# Fitting a minibinder to a bacterial SRPBCC protein

The surface this binder covers, on a bacterial SRPBCC family protein, has two main parts: a helical patch rich in aromatic and aliphatic side chains, and a pair of strands joined by a proline- and leucine-bearing turn, with arginines nearby.

Target: MRQHEFTVDLPHSARRLWALFQRYDLWKEYAPAVLDVEIVYPGDAEGNGLLRRVVYPLPLGRRGESFELVKNVRANQGYDYVMLRTGLSGSMTLEPLGPNRTRLRFRETFHMTKPWLRWLEGPIYRFINKKNEESMRGAAAWLSAHLEFRPDLIDPS

Starting binder, 77 residues in three helices: DDDKYKEYGNEFFVKMVAEIVKYLQNDKGIKLDEDDLKELIDDVMDFFEDFGHDFDHGDDGSDTDELLDMLLEALRQ

Here is the predicted structure of the unmutated complex.
């Protein structure tokens, strides 16, 4: 079992990125790997115990679904998640680098069951991380194109 | 549009498998014949189905052949 990580520096505040990421209904607007997100269970007031159903594309017009439990929520800083089918676990963190600059980090732990895919785990995850980084840059581009999206400024109103 | 997700799903899968094939050939000196490519396609597809549950209809054996055709085209560029 091996841990895989990528980081990307994005030109937005951690609070604004967090606010976007909490809008599960908007994920499909900027993340091509997301076709839909349904909240199966909303979790507590902080978001711990939230269960989300993420629908993603497979080749040849097929679709997959992943049930993901959110835990260890730290508002504006990150959360952990577990994919219930596989037990794949991960974390997303936001580190402020400045008022309009944030380092996003994803770490995932995975278990490949087929022996020869374990040999290819490095190349596979390098490609997956590249595509996920592109999706996070898409989120940043969405924020830049939607200057009106400022739920991060509503508090303390 | 509705067809954008079909194009993305194909492109993601085919490009990833093509990068794996190029890695094996260029970095490890291993060339895969067509039977090897079909096995790789099946195993990588199983990997993505293991992320979650494939709730859409339909894989019969012809999916691998169709994906192989797409892979061979991608490898030509």
């Amino acid at each position: 079992m091996r841990q895989h990580e990528f980081t990307v520096d994005l030109p937005h505040s951690a609070r604004r990125l967090w606010a976007l990421f909490q809008r599960y209904d908007l994920w499909k607007e900027y993340a091509p790997a997301v076709l839909d997100v349904e909240i199966v269970y909303p979790g507590d007031a902080e978001g711990n115990g939230l269960l989300r159903r993420v629908v993603y594309p497979l080749p040849l017009g097929r679709r997959g679904e992943s049930f993901e439990l959110v835990k260890n929520v730290r508002a504006n800083q990150g959360y952990d998640y577990v994919m219930l089918r596989t037990g794949l676990s991960g974390s997303m963190t936001l580190e402020p680098l400045g008022p309009n600059r944030t380092r996003l980090r994803f770490r995932e732990t995975f278990h490949m069951t087929k022996p020869w895919l374990r040999w290819l785990e490095g190349p596979i995850y390098r490609f997956i991380n590249k595509k996920n980084e592109e999706s996070m840059r898409g989120a940043a581009a969405w924020l830049s194109a939607h200057l009106e999206f400022r739920p991060d400024l509503i508090d303390p109103s | 549009d509705d067809d954008k997700y079909k194009e993305y799903g194909n492109e993601f899968f085919v490009k990833m498998v093509a990068e794996i094939v190029k890695y094996l050939q260029n970095d490890k000196g291993i060339k895969l014949d067509e039977d090897d490519l079909k096995e790789l396609i099946d195993d990588v597809m199983d990997f993505f189905e293991d992320f979650g549950h494939d709730f859409d209809h339909g894989d019969d054996g012809s999916d691998t052949d169709e994906l192989l055709d797409m892979l061979l085209e991608a490898l030509r560029q």

Every structure and outcome here comes from computer prediction, and none from experiment. Each trial alters the parent, the best design so far.

1. F12V and D43I together are predicted to be very harmful. In the parent, F12 on the first helix lies against the target's F127 and K131, while D43 on the second pairs with target K114 and hydrogen-bonds to W116. The variant has no reliable modelled placement, so either loss could be responsible.

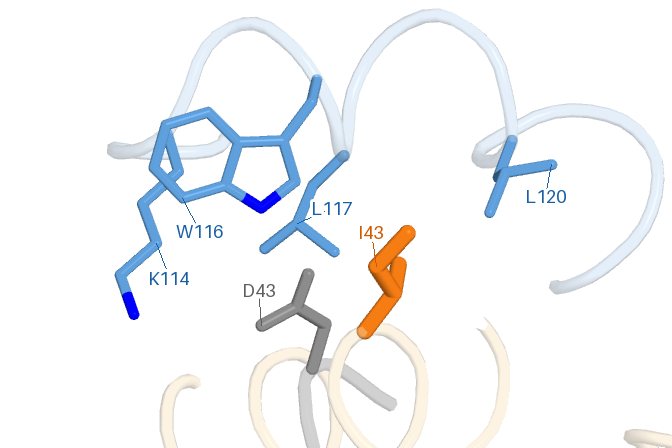
D43I beside target K114, W116 and L117, with the old side chain gray, the new one orange and target residues blue. Only one of the repeated predictions is pictured each time, with dashes for its possible hydrogen bonds; the text goes by what most predictions agree on, which may be fewer bonds.

2. With Y8T and G9S, the modelled interface deteriorates. The tyrosine rests on target P32, A33 and P57, whereas threonine makes no lasting contact. Serine, like glycine, only grazes target P57 to P59, so the missing ring is the likelier cause.

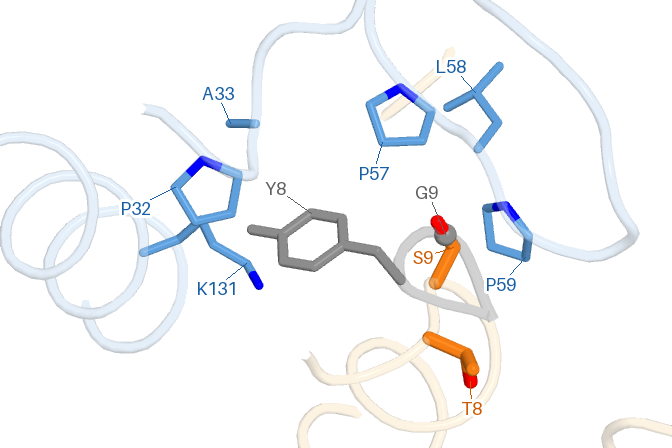
Y8T and G9S near target P32, A33 and P57.

3. M45D is predicted to be harmless, though no improvement. This second-helix position gives up packing on target P59 and gains a salt bridge to R62, and the two may roughly cancel. The parent stays.

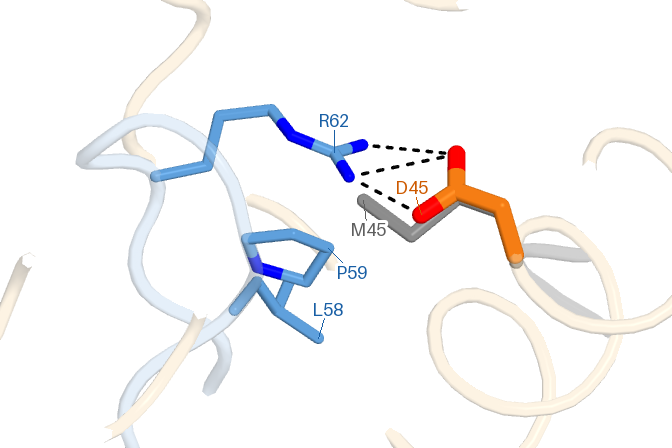
M45D with target L58, P59 and R62.

4. Predicted affinity decreases with L40A and D56E. Alanine still touches target W116, but the binder's loop loses D56's packing on target R62 and its salt bridge to R63. Glutamate keeps the charge, yet its extra length may misplace it.

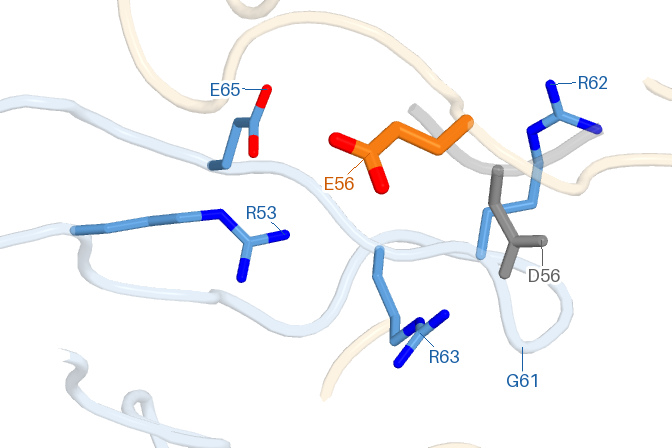
D56E near target R62 and R63.

5. E19A, E39L, L40H and D43G make a far poorer predicted binder, with no dependable docked structure. They remove the side chains that pair with target K130 and K114 and rework the face beside W116. D43 is replaced here as in trial 1, which is suggestive, but never on its own.

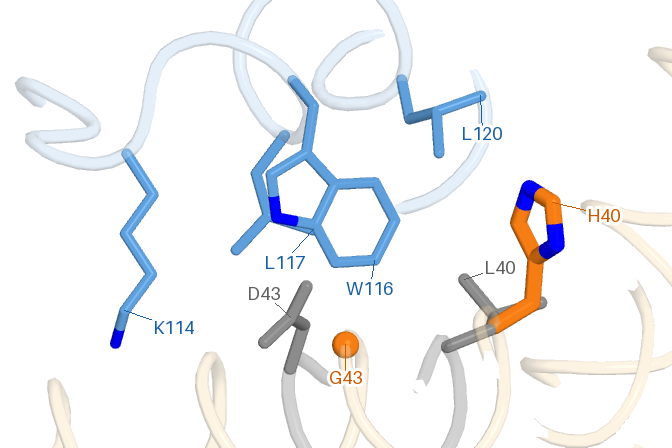
D43G and L40H beside target K114, W116 and L117.

6. The modelled interface improves with K15E and M45L. Glutamate stays against target F127 and adds a salt bridge to K131, where lysine offered a like charge. Leucine keeps target P59 and also reaches L60. Either may help, and both enter the parent.

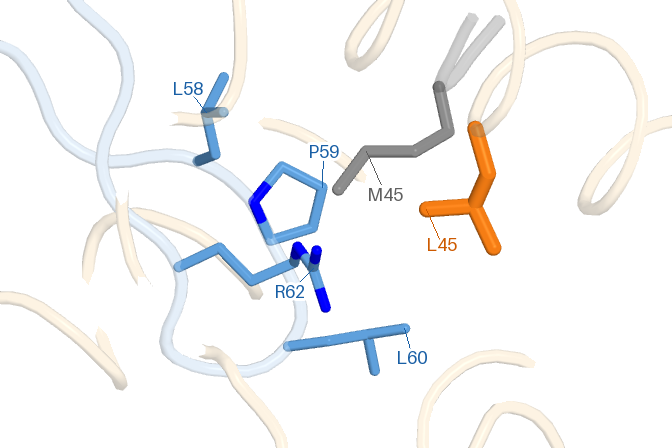
M45L with target P59 and L60.

7. M16F, H53G, F55I and D60S are predicted to be helpful as a group. On the first helix, phenylalanine extends the contact with target F127 to I124 and I128, plausibly filling that hydrophobic patch better. In the loop, G53 sheds histidine's contacts with target E65 and R85, while I55 covers less strand but makes a backbone hydrogen bond with R63. Position 60 stays clear of the target. All four carry forward.

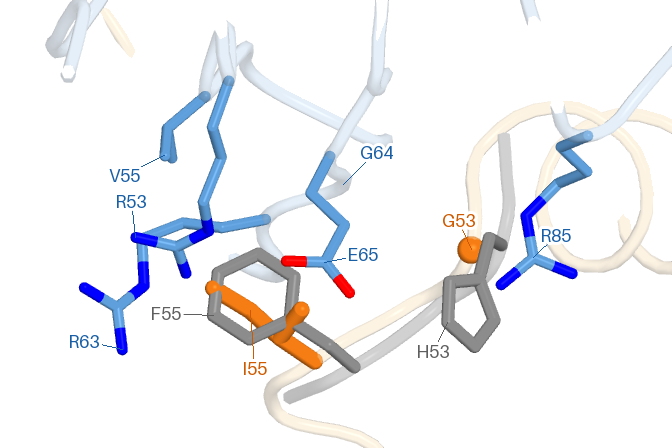
F55I and H53G near target R63, E65 and R85.

8. Combining F16M, I20V, F48L and S62V lowers predicted affinity. Methionine loses target I124, and L48 only brushes P59, where phenylalanine sat firmly. V20 picks up target I124 and V62 settles against L60 and R62, but these gains apparently fail to repay the loss of the rings.

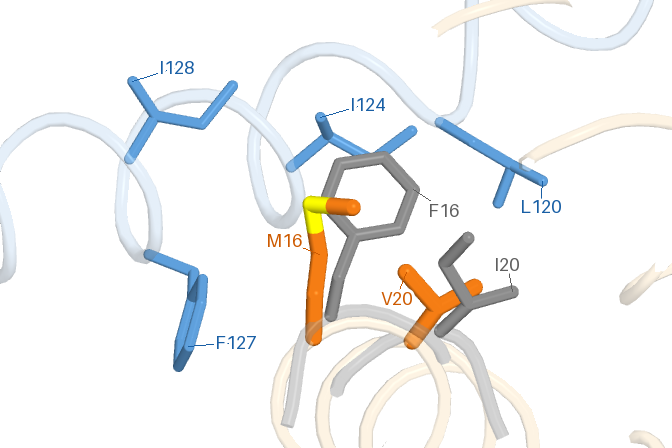
F16M and I20V facing target L120, I124, F127 and I128.

9. F13E alone is predicted to be harmful. Both side chains touch target P59 from the first helix, so the contacts explain little. Probably an aromatic ring suits the nonpolar proline better than a carboxylate does.

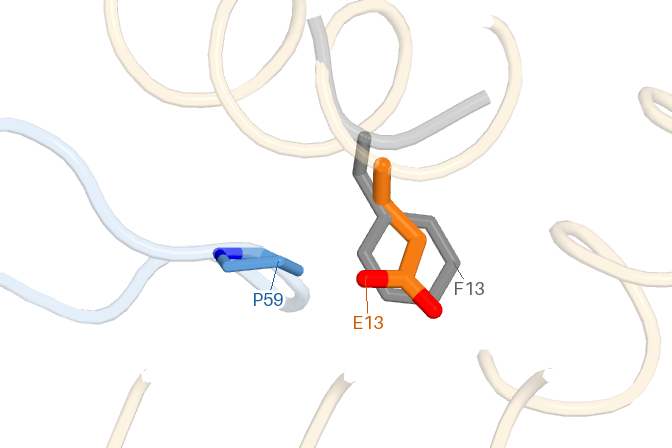
F13E next to target P59.

10. Y5W gives a better predicted binder. Near the start of the first helix, tyrosine touches target L35 and P57; tryptophan keeps both and extends across G61, R62 and R63. Its larger ring seems to bridge these parts of the surface, and it joins the parent.

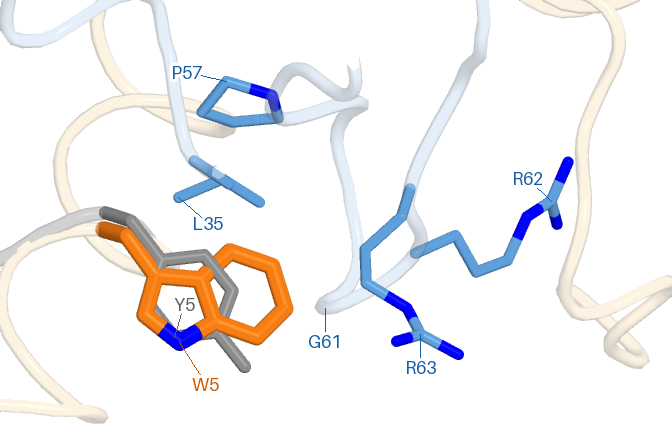
Y5W among target L35, P57, G61, R62 and R63.

11. The modelled interface deteriorates under F51N and G52K, at the end of the second helix. Asparagine keeps target T86 but loses F110, an aromatic partner for the old ring. Lysine lies along target Y56 and L58, giving up glycine's hydrogen bond to Y56 while keeping the backbone link to E65.

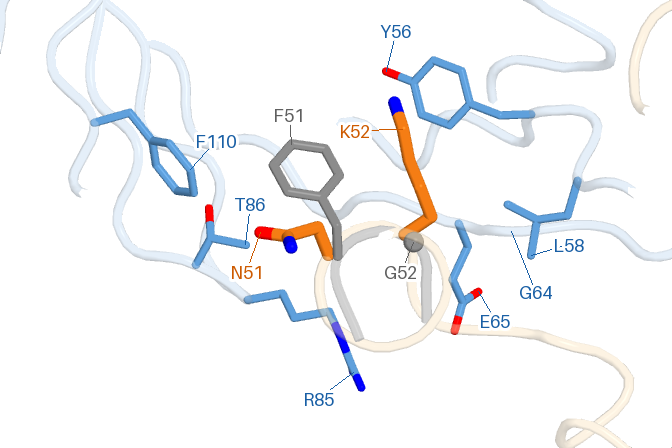
F51N and G52K with target Y56, L58, T86 and F110.

12. Predicted affinity decreases sharply with W5K and N10F. Lysine leaves target P57 and G61 to R63, turning to hydrogen-bond with the backbone of K28, A31 and V34. Phenylalanine touches target L60 but cannot reproduce asparagine's hydrogen bond to its backbone. Both changes could contribute.

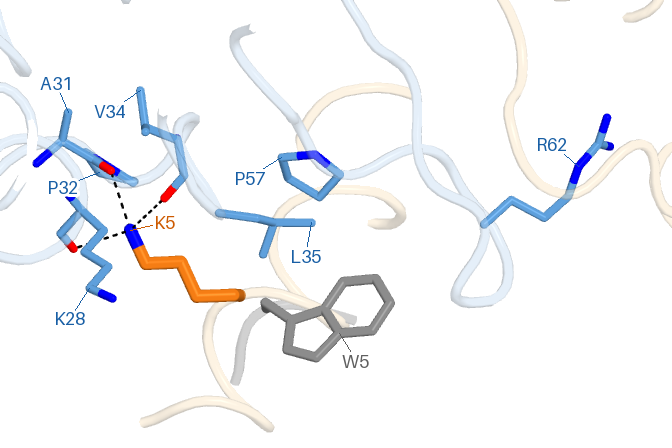
W5K near target K28, A31, V34, L35 and P57.

13. Y8S, F12I, F48H and D63F are predicted to be very harmful. Serine scarcely reaches target P32 and P57, isoleucine leaves F127 and K131 for A33, and histidine keeps L58 but loses P59. F63, on the third helix, gains target L60, seemingly too little to offset so much lost aromatic packing.

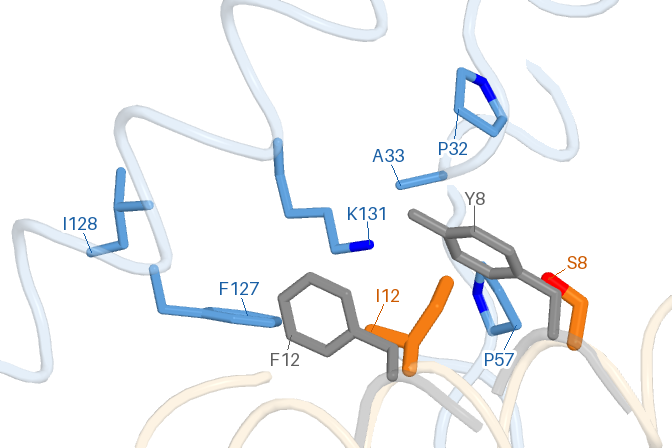
F12I and Y8S with target P32, A33, P57, F127 and K131.

14. V44F with G52K leaves predicted affinity about level, and the parent stays. Phenylalanine touches target W116 as valine does, and lysine again lies on Y56 and L58, now without either backbone hydrogen bond. This points to F51N as the problem in trial 11, unless V44F is masking a cost.

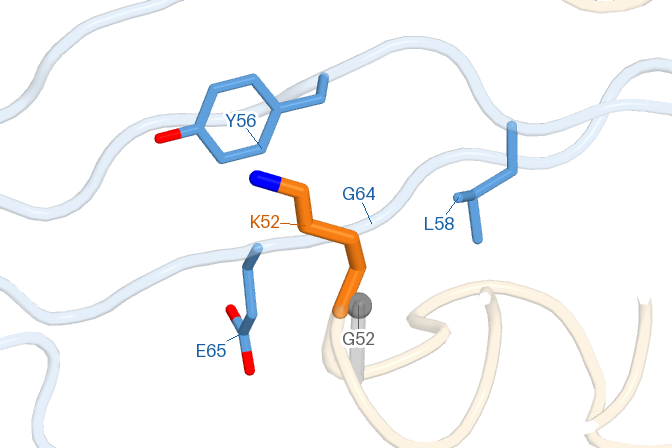
G52K alongside target Y56, L58 and E65.

15. E19Y yields a poorer predicted binder. Tyrosine keeps target F127 and adds P123, but elsewhere the binder's I20, V44 and F47 lose target L120, W116 and L117, respectively. The bulkier residue may shift how the helices sit, despite some new contacts nearby.

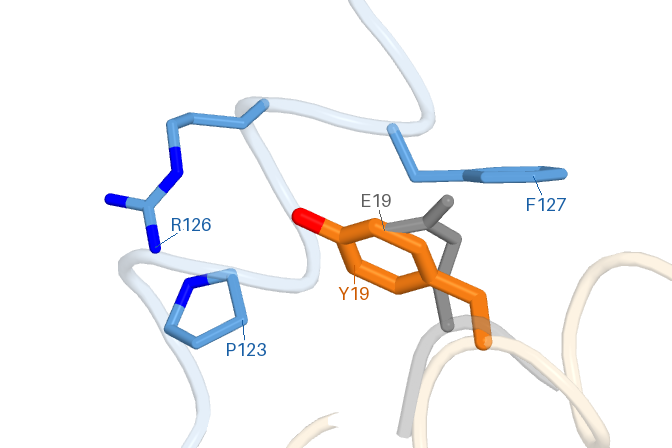
E19Y near target P123, R126 and F127.

16. With N10P and F47V, the modelled interface deteriorates badly, leaving no trustworthy placement. Proline removes the hydrogen bond to target L60 and could distort the first helix, while valine replaces the ring that rests on target L117. Their effects cannot be separated.

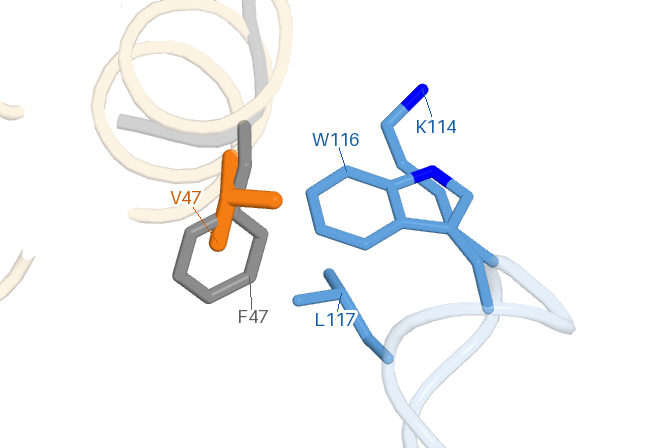
F47V overlaid on the parent's pose, beside target K114, W116 and L117.

The best design comes from trial 10 and carries Y5W, K15E, M16F, M45L, H53G, F55I and D60S. It is a far better predicted binder than the start, with a confidently modelled interface.

Final binder: DDDKWKEYGNEFFVEFVAEIVKYLQNDKGIKLDEDDLKELIDDVLDFFEDFGGDIDHGDSGSDTDELLDMLLEALRQ

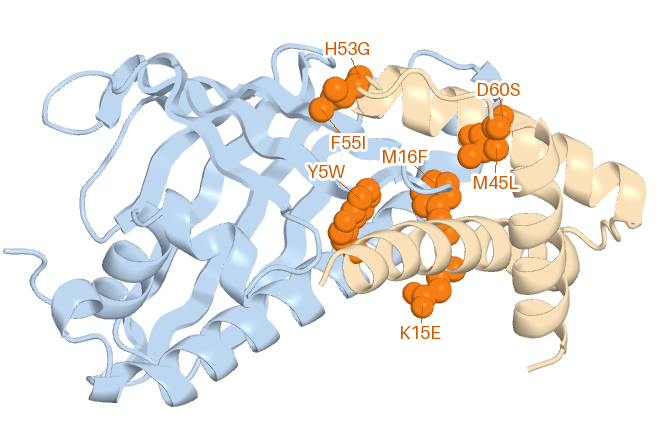
The final complex, with the target pale blue, the binder pale orange and side chains that differ from the start as orange spheres.

The predictions favor large rings along the binder's first helix: W5 across target L35, P57 and G61 to R63, Y8 by P32, F13 on P59, and F12 and F16 around F127. On the second helix they favor F47, F48 and F51 against target L117, P59 and F110, with leucine at 45 beside the turn. Of these, only positions 5 and 13 have their preference shown by single substitutions.

Around that core, the favored design places acids by the target's basic residues, notably E15 by K131 and D56 by R63, and keeps N10 for the backbone of target L60 and D43 beside W116. Positions 45 and 52 appear more tolerant. The predictions argue against shrinking the rings or making them polar, putting tyrosine at 19, and risking proline within the first helix.